User: The target is a bacterial DUF4314 domain-containing protein.

Target sequence: MSNKTSKFRPGDIVRVLNGVRDPDFQANIGGWSGKVEEVDLIEDGSWLYTIVWDQDTLSVAGDDYESECERNNLDFERIYLEEKDLELIIISGSDNNDSFLA

Starting nanobody: QVQLAESGGGLVQPGGSLRLSCSASGGISYIKEMGWYRQAPGKQRELVASISMFEDGTTNYADSVKGRFTISRDNVEKRVYLEMNNLKPEDTAVYYCNAVRRFSDYWGQGTQVTVSS

Predicted starting complex, target first:
């Protein structure tokens, strides 16, 4: 069971695939990007990723997304997404660069 | 929003047992953790037991309940149980179900457990 390897690791920079929506309130989040903070294995064997949105994404998401998160008692800076919804844009290689896209 | 429904509290004699149940409902992607906290009059709310809802199922217990209480889960039903054995008067409290989802805590209304000698 535990010899599966996740596609992404903490520190990787990922982008949300086109057509993906926020799982709680269906906002379109395709094209949004951020850094993988944490990787978890969930019960059905899927990998779940904690994504911290980058500053460009937070600017694009704007007040509407933040307000919707607040209305639902959710953190607007981070999200859970499954592996199938993400693609790698920057490998964190040997350098752990927190502001890679900035 | 996540809604938590508790049941199973009541009045019991010292040495007795109770089983608490809590279910989560509502728009509920990815509950990370569920558990139980308790609050006695004049005291702060304290962790009793928690269980990861992710694959690892990791449990944590307060030292005061280790060996007497057991937390378990049913991920299909989004439900957790607390089996409380060898209850003592100091276990008297309101017990609150807790869920952690998307980096926020959610709380039930609480269920009274009274252990009366």
């Amino acid at each position: 069971m535990s010899n599966k390897t996740s596609k992404f690791r903490p520190g990787d920079i990922v982008r949300v695939l086109n057509g993906v929506r926020d799982p709680d309130f269906q906002a379109n989040i395709g094209g949004w990007s951020g850094k993988v903070e944490e990787v978890d294995l969930i019960e059905d064997g899927s990998w779940l990723y904690t994504i911290v949105w980058d500053q460009d994404t937070l600017s694009v998401a704007g007040d509407d997304y933040e307000s919707e998160c607040e209305r639902n008692n959710l953190d607007f800076e981070r999200i859970y997404l499954e592996e199938k919804d993400l693609e790698l844009i920057i490998i964190s290689g040997s350098d752990n660069n927190d502001s890679f896209l900035a | 929003q996540v809604q938590l429904a508790e049941s199973g509290g009541g009045l019991v004699q010292p040495g007795g047992s109770l089983r608490l149940s809590c279910s989560a409902s509502g728009g509920i992607s990815y509950i990370k953790e569920m558990g139980w906290y308790r609050q006695a009059p004049g005291k702060q709310r304290e962790l009793v037991a928690s269980i990861s809802m992710f694959e690892d199922g990791t449990t944590n217990y307060a030292d005061s309940v280790k060996g007497r209480f057991t937390i378990s889960r049913d991920n299909v039903e989004k439900r957790v149980y607390l089996e409380m054995n060898n209850l003592k008067p100091e276990d008297t409290a309101v017990y609150y179900c807790n869920a952690v989802r998307r980096f926020s805590d959610y709380w039930g209304q609480g269920t009274q457990v009274t252990v009366s000698s």

Model: All structures and binding changes here are computed, not measured, and reflect how a structure prediction model rates each variant's interface.

User: Numbering each chain sequentially, what happens on mutating the binder's tyrosine 30 to asparagine and lysine 32 to leucine?

Model: The mutant is predicted to bind much more weakly. In the starting CDR1 loop, Tyr30 rests against the target's Ile42, Leu48, Tyr80 and Glu82 and hydrogen-bonds to that glutamate, while Lys32 forms a salt bridge with target Glu38. The mutant cannot be placed reliably, and neither mutation can be blamed alone.

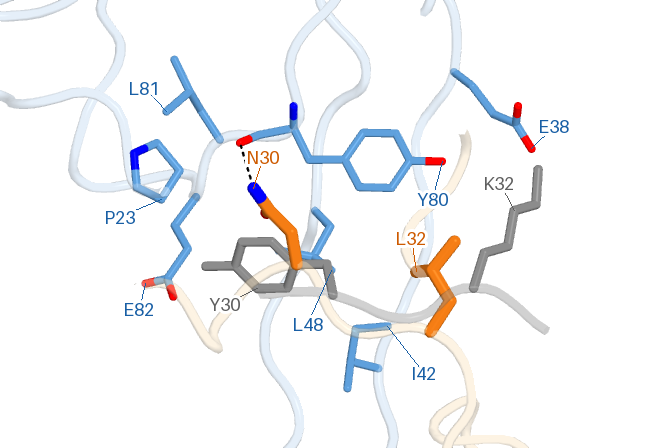
Tyrosine 30 to asparagine and lysine 32 to leucine, with old side chains gray, new ones orange, and target residues including Glu38, Tyr80 and Glu82 blue. Here and below, any dashes link polar atoms that lie close in one sampled model; the discussion ignores those that don't recur across predictions.

User: What about tyrosine 30 to glycine alone?

Model: Predicted binding is again much weaker, with no dependable arrangement of the complex. Lys32 is intact, so losing the ring seems damaging enough, though glycine may also loosen the loop.

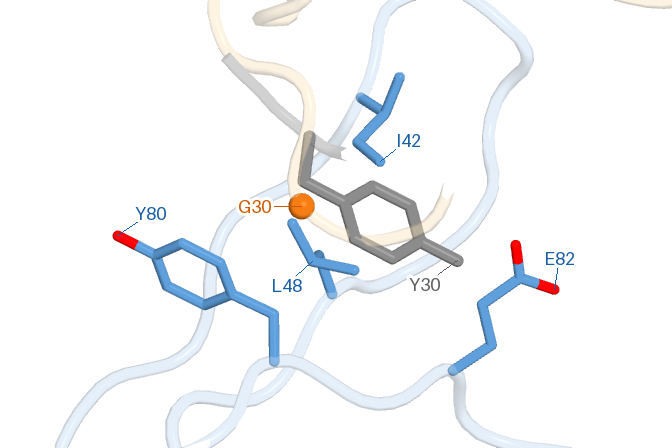
Tyrosine 30 to glycine, beside target Ile42, Leu48, Tyr80 and Glu82.

User: And arginine 102 to glycine, in CDR3?

Model: This too is predicted to bind far more weakly. Arg102 pairs its positive charge with the target's Asp22 and Asp24, hydrogen-bonds to Tyr65, and lies against Leu74 and Ile79. Glycine has no side chain to do any of this, and the mutant's position on the target is uncertain.

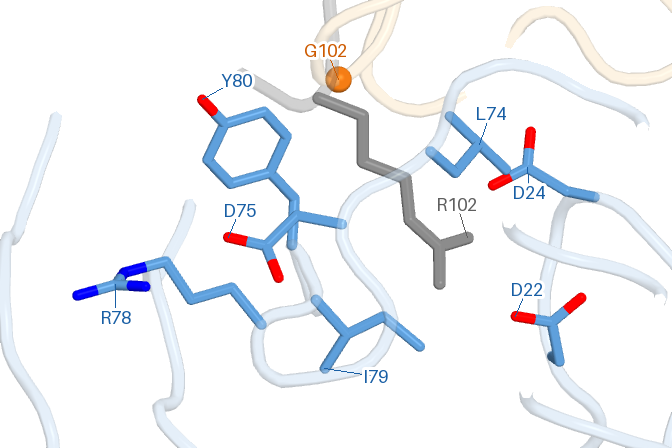
Arginine 102 to glycine, near target Asp22, Asp24, Leu74 and Ile79.

User: How do phenylalanine 54 to histidine and arginine 102 to glutamine fare together?

Model: Much weaker binding is predicted, without a trustworthy model of the complex. Phe54, in CDR2, normally contacts the target's Asp40, Ile42 and Leu48, and histidine is more polar. Glutamine lacks the charge for Arg102's salt bridges, a plausible cause, although the two effects are not separated.

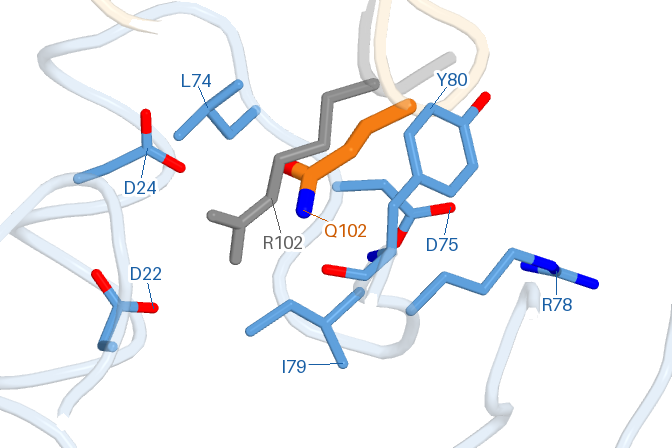
Arginine 102 to glutamine, near target Asp22, Asp24, Leu74 and Ile79.

User: What about serine 29 to tyrosine, aspartate 56 to serine and serine 104 to alanine?

Model: Predicted binding is about the same. Position 29 loses its hydrogen bond to target Asp24, and position 56 has no lasting contact either way. Ala104 still touches target Asn73, but positions 104 and 106 lose their hydrogen bonds to its backbone. These bonds appear dispensable here.

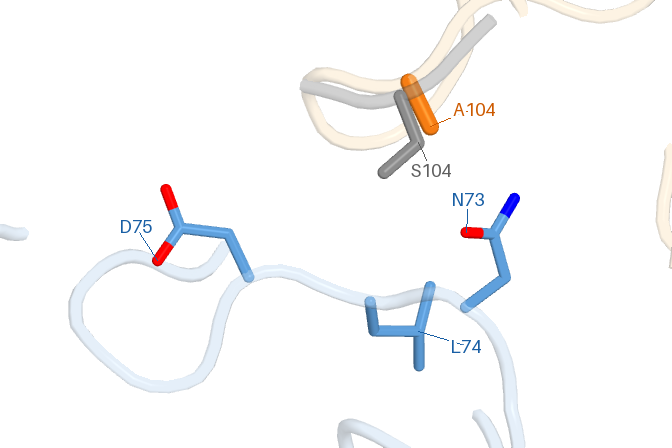
Serine 104 to alanine, beside target Asn73, Leu74 and Asp75.

User: And glycine 27 to leucine with phenylalanine 103 to tyrosine?

Model: The mutant is predicted to bind about as tightly as before. Position 27 only grazes target Asp24 in either form. Phe103 sits against the target's Thr50, Asp75, Arg78 and Tyr80; tyrosine gives up the Asp75 contact and adds hydrogen bonds to Glu38 and Thr50, with no evident net benefit.

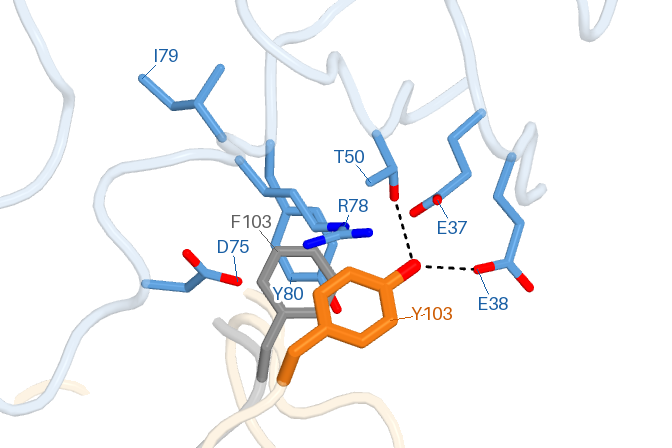
Phenylalanine 103 to tyrosine, among target Glu38, Thr50, Arg78 and Tyr80.

User: What does phenylalanine 54 to proline do?

Model: It leaves predicted binding essentially unchanged. Proline touches target Asp40 but not Ile42 or Leu48. The binder's Tyr30 leaves target Tyr80 and Glu82 and hydrogen-bonds to Glu43, while its Lys32 gains a salt bridge to target Asp40 and its Ser29 a backbone hydrogen bond to target Asp24. These gains may offset the losses. The starting nanobody remains the working design.

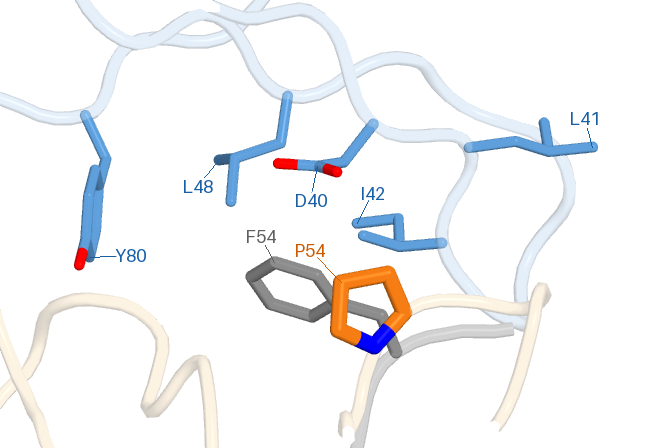
Phenylalanine 54 to proline, beside target Asp40, Ile42 and Leu48.

User: How about phenylalanine 103 to glycine with tyrosine 106 to serine?

Model: This mutant is predicted to bind more tightly and becomes the working design. Gly103 loses the ring's packing and merely brushes target Asp75. Ser106 hydrogen-bonds to target Asn73, where tyrosine bonded to the backbone of Asn72 and Asn73. The backbones of binder Gln1, Ser29 and Arg102 gain hydrogen bonds to target Asn72, Asp24 and Asp75, respectively. Less bulk may let CDR3 settle closer, but neither mutation can take sole credit.

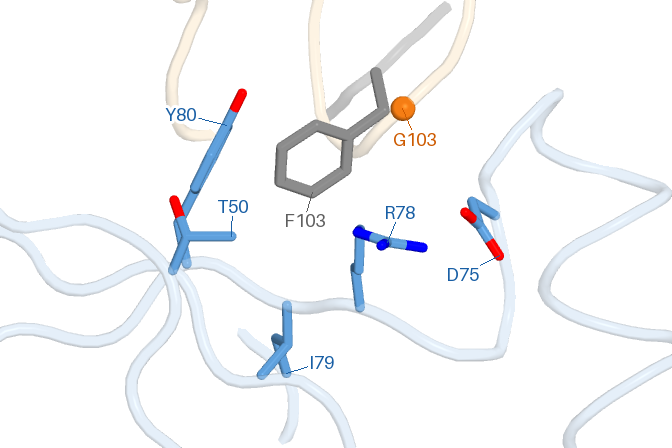
Phenylalanine 103 to glycine, near target Thr50, Asp75, Arg78 and Tyr80.

User: What follows from serine 29 to phenylalanine, tyrosine 30 to phenylalanine and glutamate 55 to aspartate?

Model: Binding is predicted to weaken, so these are dropped. Position 29 loses its contact with target Pro23 and its hydrogen bonds to Asp24, while Phe30 preserves the ring's packing. Glu55 lies along target Leu41, Ile42 and Glu43, with a hydrogen bond between its backbone and that of Leu41; the shorter aspartate hardly reaches Leu41. The losses at 29 or 55 could be responsible.

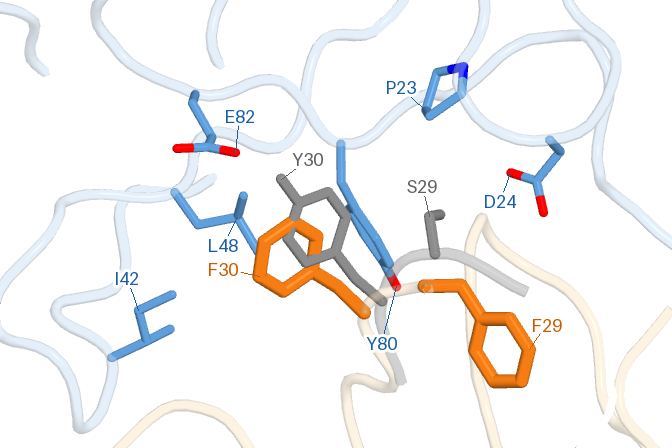
Tyrosine 30 to phenylalanine and serine 29 to phenylalanine, near target Pro23, Asp24, Leu48 and Tyr80.

User: And tyrosine 30 to phenylalanine by itself?

Model: Predicted binding holds steady, and the working design keeps tyrosine. Phenylalanine loses the hydrogen bond to target Glu82 but still meets Leu48, Tyr80 and Glu82, and adds Ile42. The ring seems to matter more than the hydroxyl, which points to position 29 or 55 in the previous mutant.

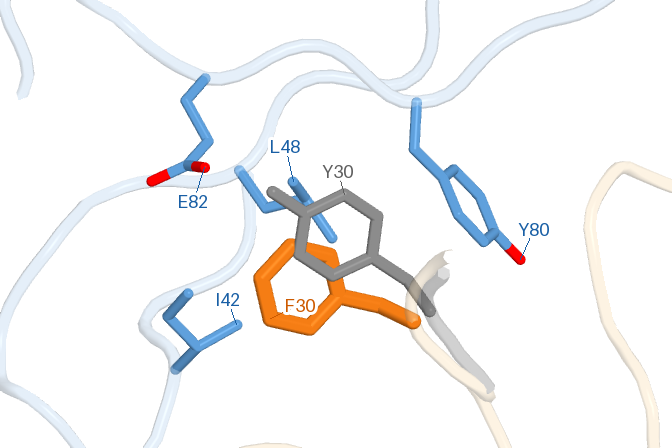
Tyrosine 30 to phenylalanine, among target Ile42, Leu48, Tyr80 and Glu82.

User: What about tyrosine 30 to tryptophan?

Model: Tighter binding is predicted, and Trp30 joins the working design. It also forgoes the hydrogen bond, but keeps the contacts with target Leu48, Tyr80 and Glu82 and extends to Pro23 and Ile42. The binder's Arg101 gains contact with target Tyr80 too. The larger ring system probably covers this mostly nonpolar patch more fully.

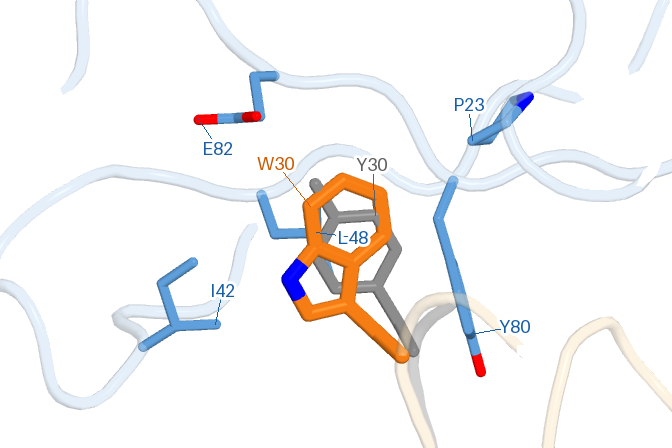
Tyrosine 30 to tryptophan, among target Pro23, Ile42, Leu48, Tyr80 and Glu82.

User: How do arginine 101 to serine, arginine 102 to threonine and serine 106 to threonine fare?

Model: The mutant is predicted to bind far more weakly and is set aside. Arg101's salt bridge to target Asp24 disappears, as do those from Arg102 to Asp22 and Asp24. Thr102 touches only target Tyr80, whereas Thr106 retains the hydrogen bond to target Asn73. Stripping both positive charges from the acidic patch is the likely cause.

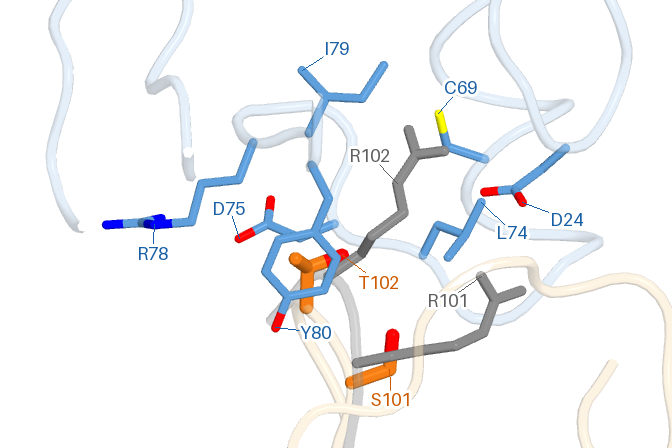
Arginine 102 to threonine and arginine 101 to serine, near target Asp24, Leu74 and Tyr80.

User: And valine 100 to tyrosine with glycine 103 to arginine?

Model: The prediction is weaker binding, so neither is kept. Position 100 loses a glancing contact with target Tyr80. Arg103 gains salt bridges to target Glu37 and Glu38, but approaches the target's positive Arg78, and the backbone bond between binder Arg102 and target Asp75 is lost. Repulsion or added bulk may outweigh the new charge pairs.

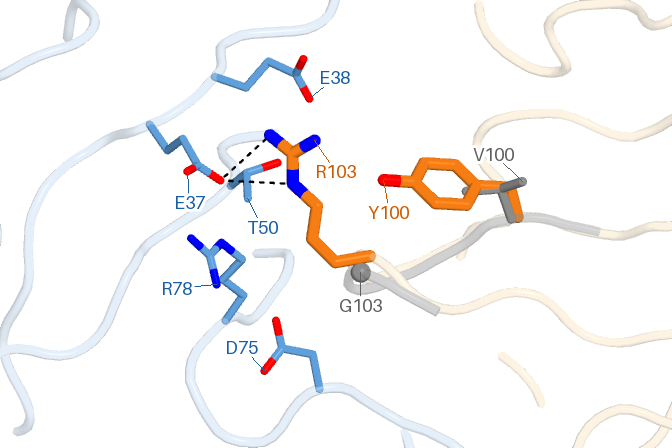
Glycine 103 to arginine and valine 100 to tyrosine, near target Glu37, Glu38, Asp75 and Arg78.

User: What about arginine 101 to isoleucine and serine 104 to valine?

Model: No real change in binding is predicted, and the working design stands. Ile101 keeps contact with target Leu74 but loses Tyr80 and the Asp24 salt bridge. Val104 trades hydrogen bonds to the target's backbone for packing along Asn73, Leu74 and Asp75. The charge at 101 thus looks less important than the one at 102.

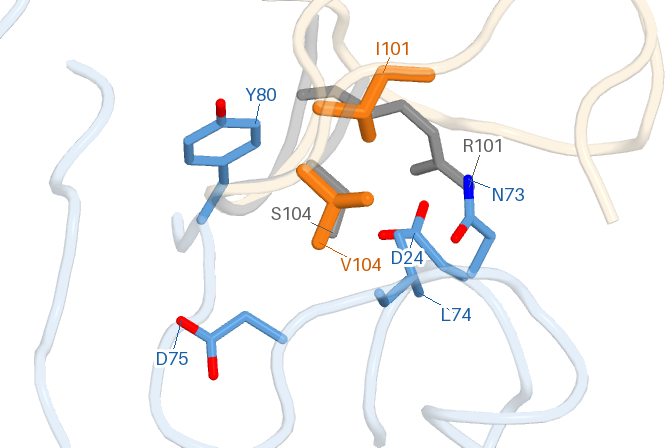
Serine 104 to valine and arginine 101 to isoleucine, beside target Asp24, Asn73, Leu74 and Asp75.

User: What happens with serine 29 to leucine, arginine 101 to lysine and aspartate 105 to glutamate?

Model: This mutant is predicted to bind more tightly, and all three mutations enter the working design. Leu29 loses serine's hydrogen bonds and only skims target Pro23 and Asp24. Lys101 keeps the salt bridge to target Asp24 and the Leu74 contact, but not Tyr80. Glu105 retains a backbone hydrogen bond to target Asn73. The contacts do not explain the gain.

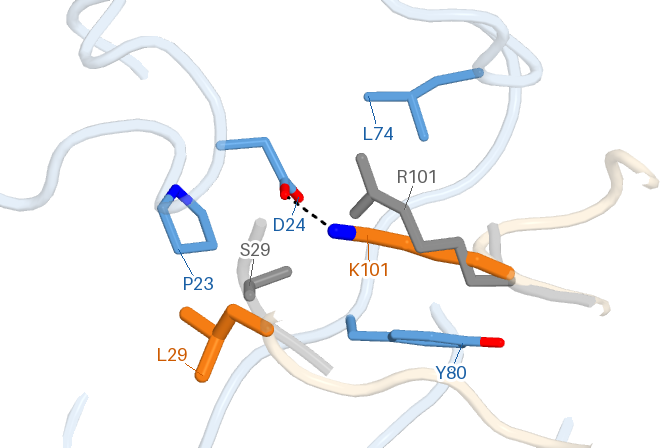
Arginine 101 to lysine and serine 29 to leucine, near target Pro23, Asp24, Leu74 and Tyr80.

User: And arginine 102 to methionine?

Model: Predicted binding is much weaker, so arginine stays. Methionine lies against the target's Leu74, Arg78, Ile79 and Tyr80, but loses the salt bridges to Asp22 and Asp24 and the hydrogen bonds to Tyr65, Asp75 and Arg78. A long nonpolar chain apparently cannot replace arginine's charged, hydrogen-bonding tip.

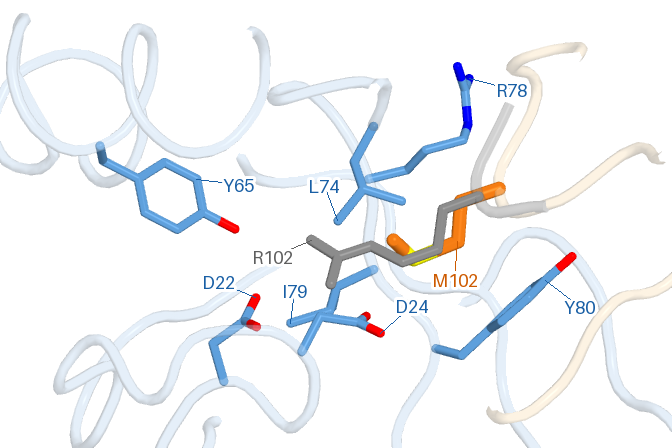
Arginine 102 to methionine, among target Asp22, Asp24, Tyr65, Leu74 and Tyr80.

User: Which design is best overall?

Model: The working design, predicted to bind much more tightly than the start, carries Leu29, Trp30, Lys101, Gly103, Glu105 and Ser106.

Its sequence: QVQLAESGGGLVQPGGSLRLSCSASGGILWIKEMGWYRQAPGKQRELVASISMFEDGTTNYADSVKGRFTISRDNVEKRVYLEMNNLKPEDTAVYYCNAVKRGSESWGQGTQVTVSS

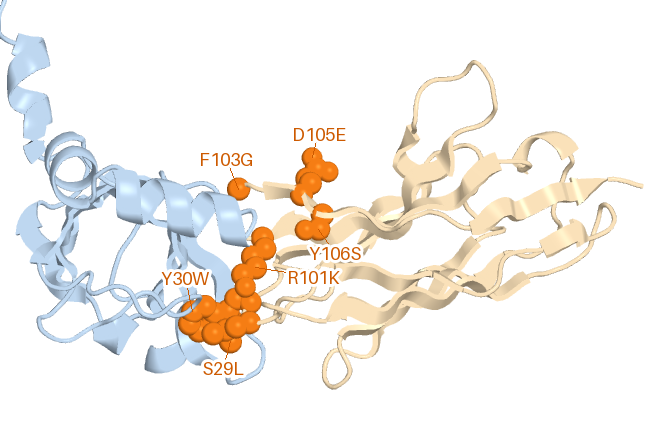
The final complex, with the target pale blue, the binder pale orange and side chains that differ from the start as orange spheres.

User: What does this target want from a binder?

Model: The predictions favor two anchors: arginine at binder position 102, facing target Asp22, Asp24 and Tyr65, and an aromatic ring at 30, preferably tryptophan, over target Ile42, Leu48 and Tyr80. They also favor small residues at 103 and 106, a benefit seen only as a pair.

The binder's Lys32 and Glu55 maintain contacts with target Glu38 and Leu41, respectively, though neither is tested alone. Positions 29, 54, 101 and 104 tolerate some variety. The predictions argue against an uncharged residue at 102, a small one at 30 and, more tentatively, a positive charge at 103 beside target Arg78.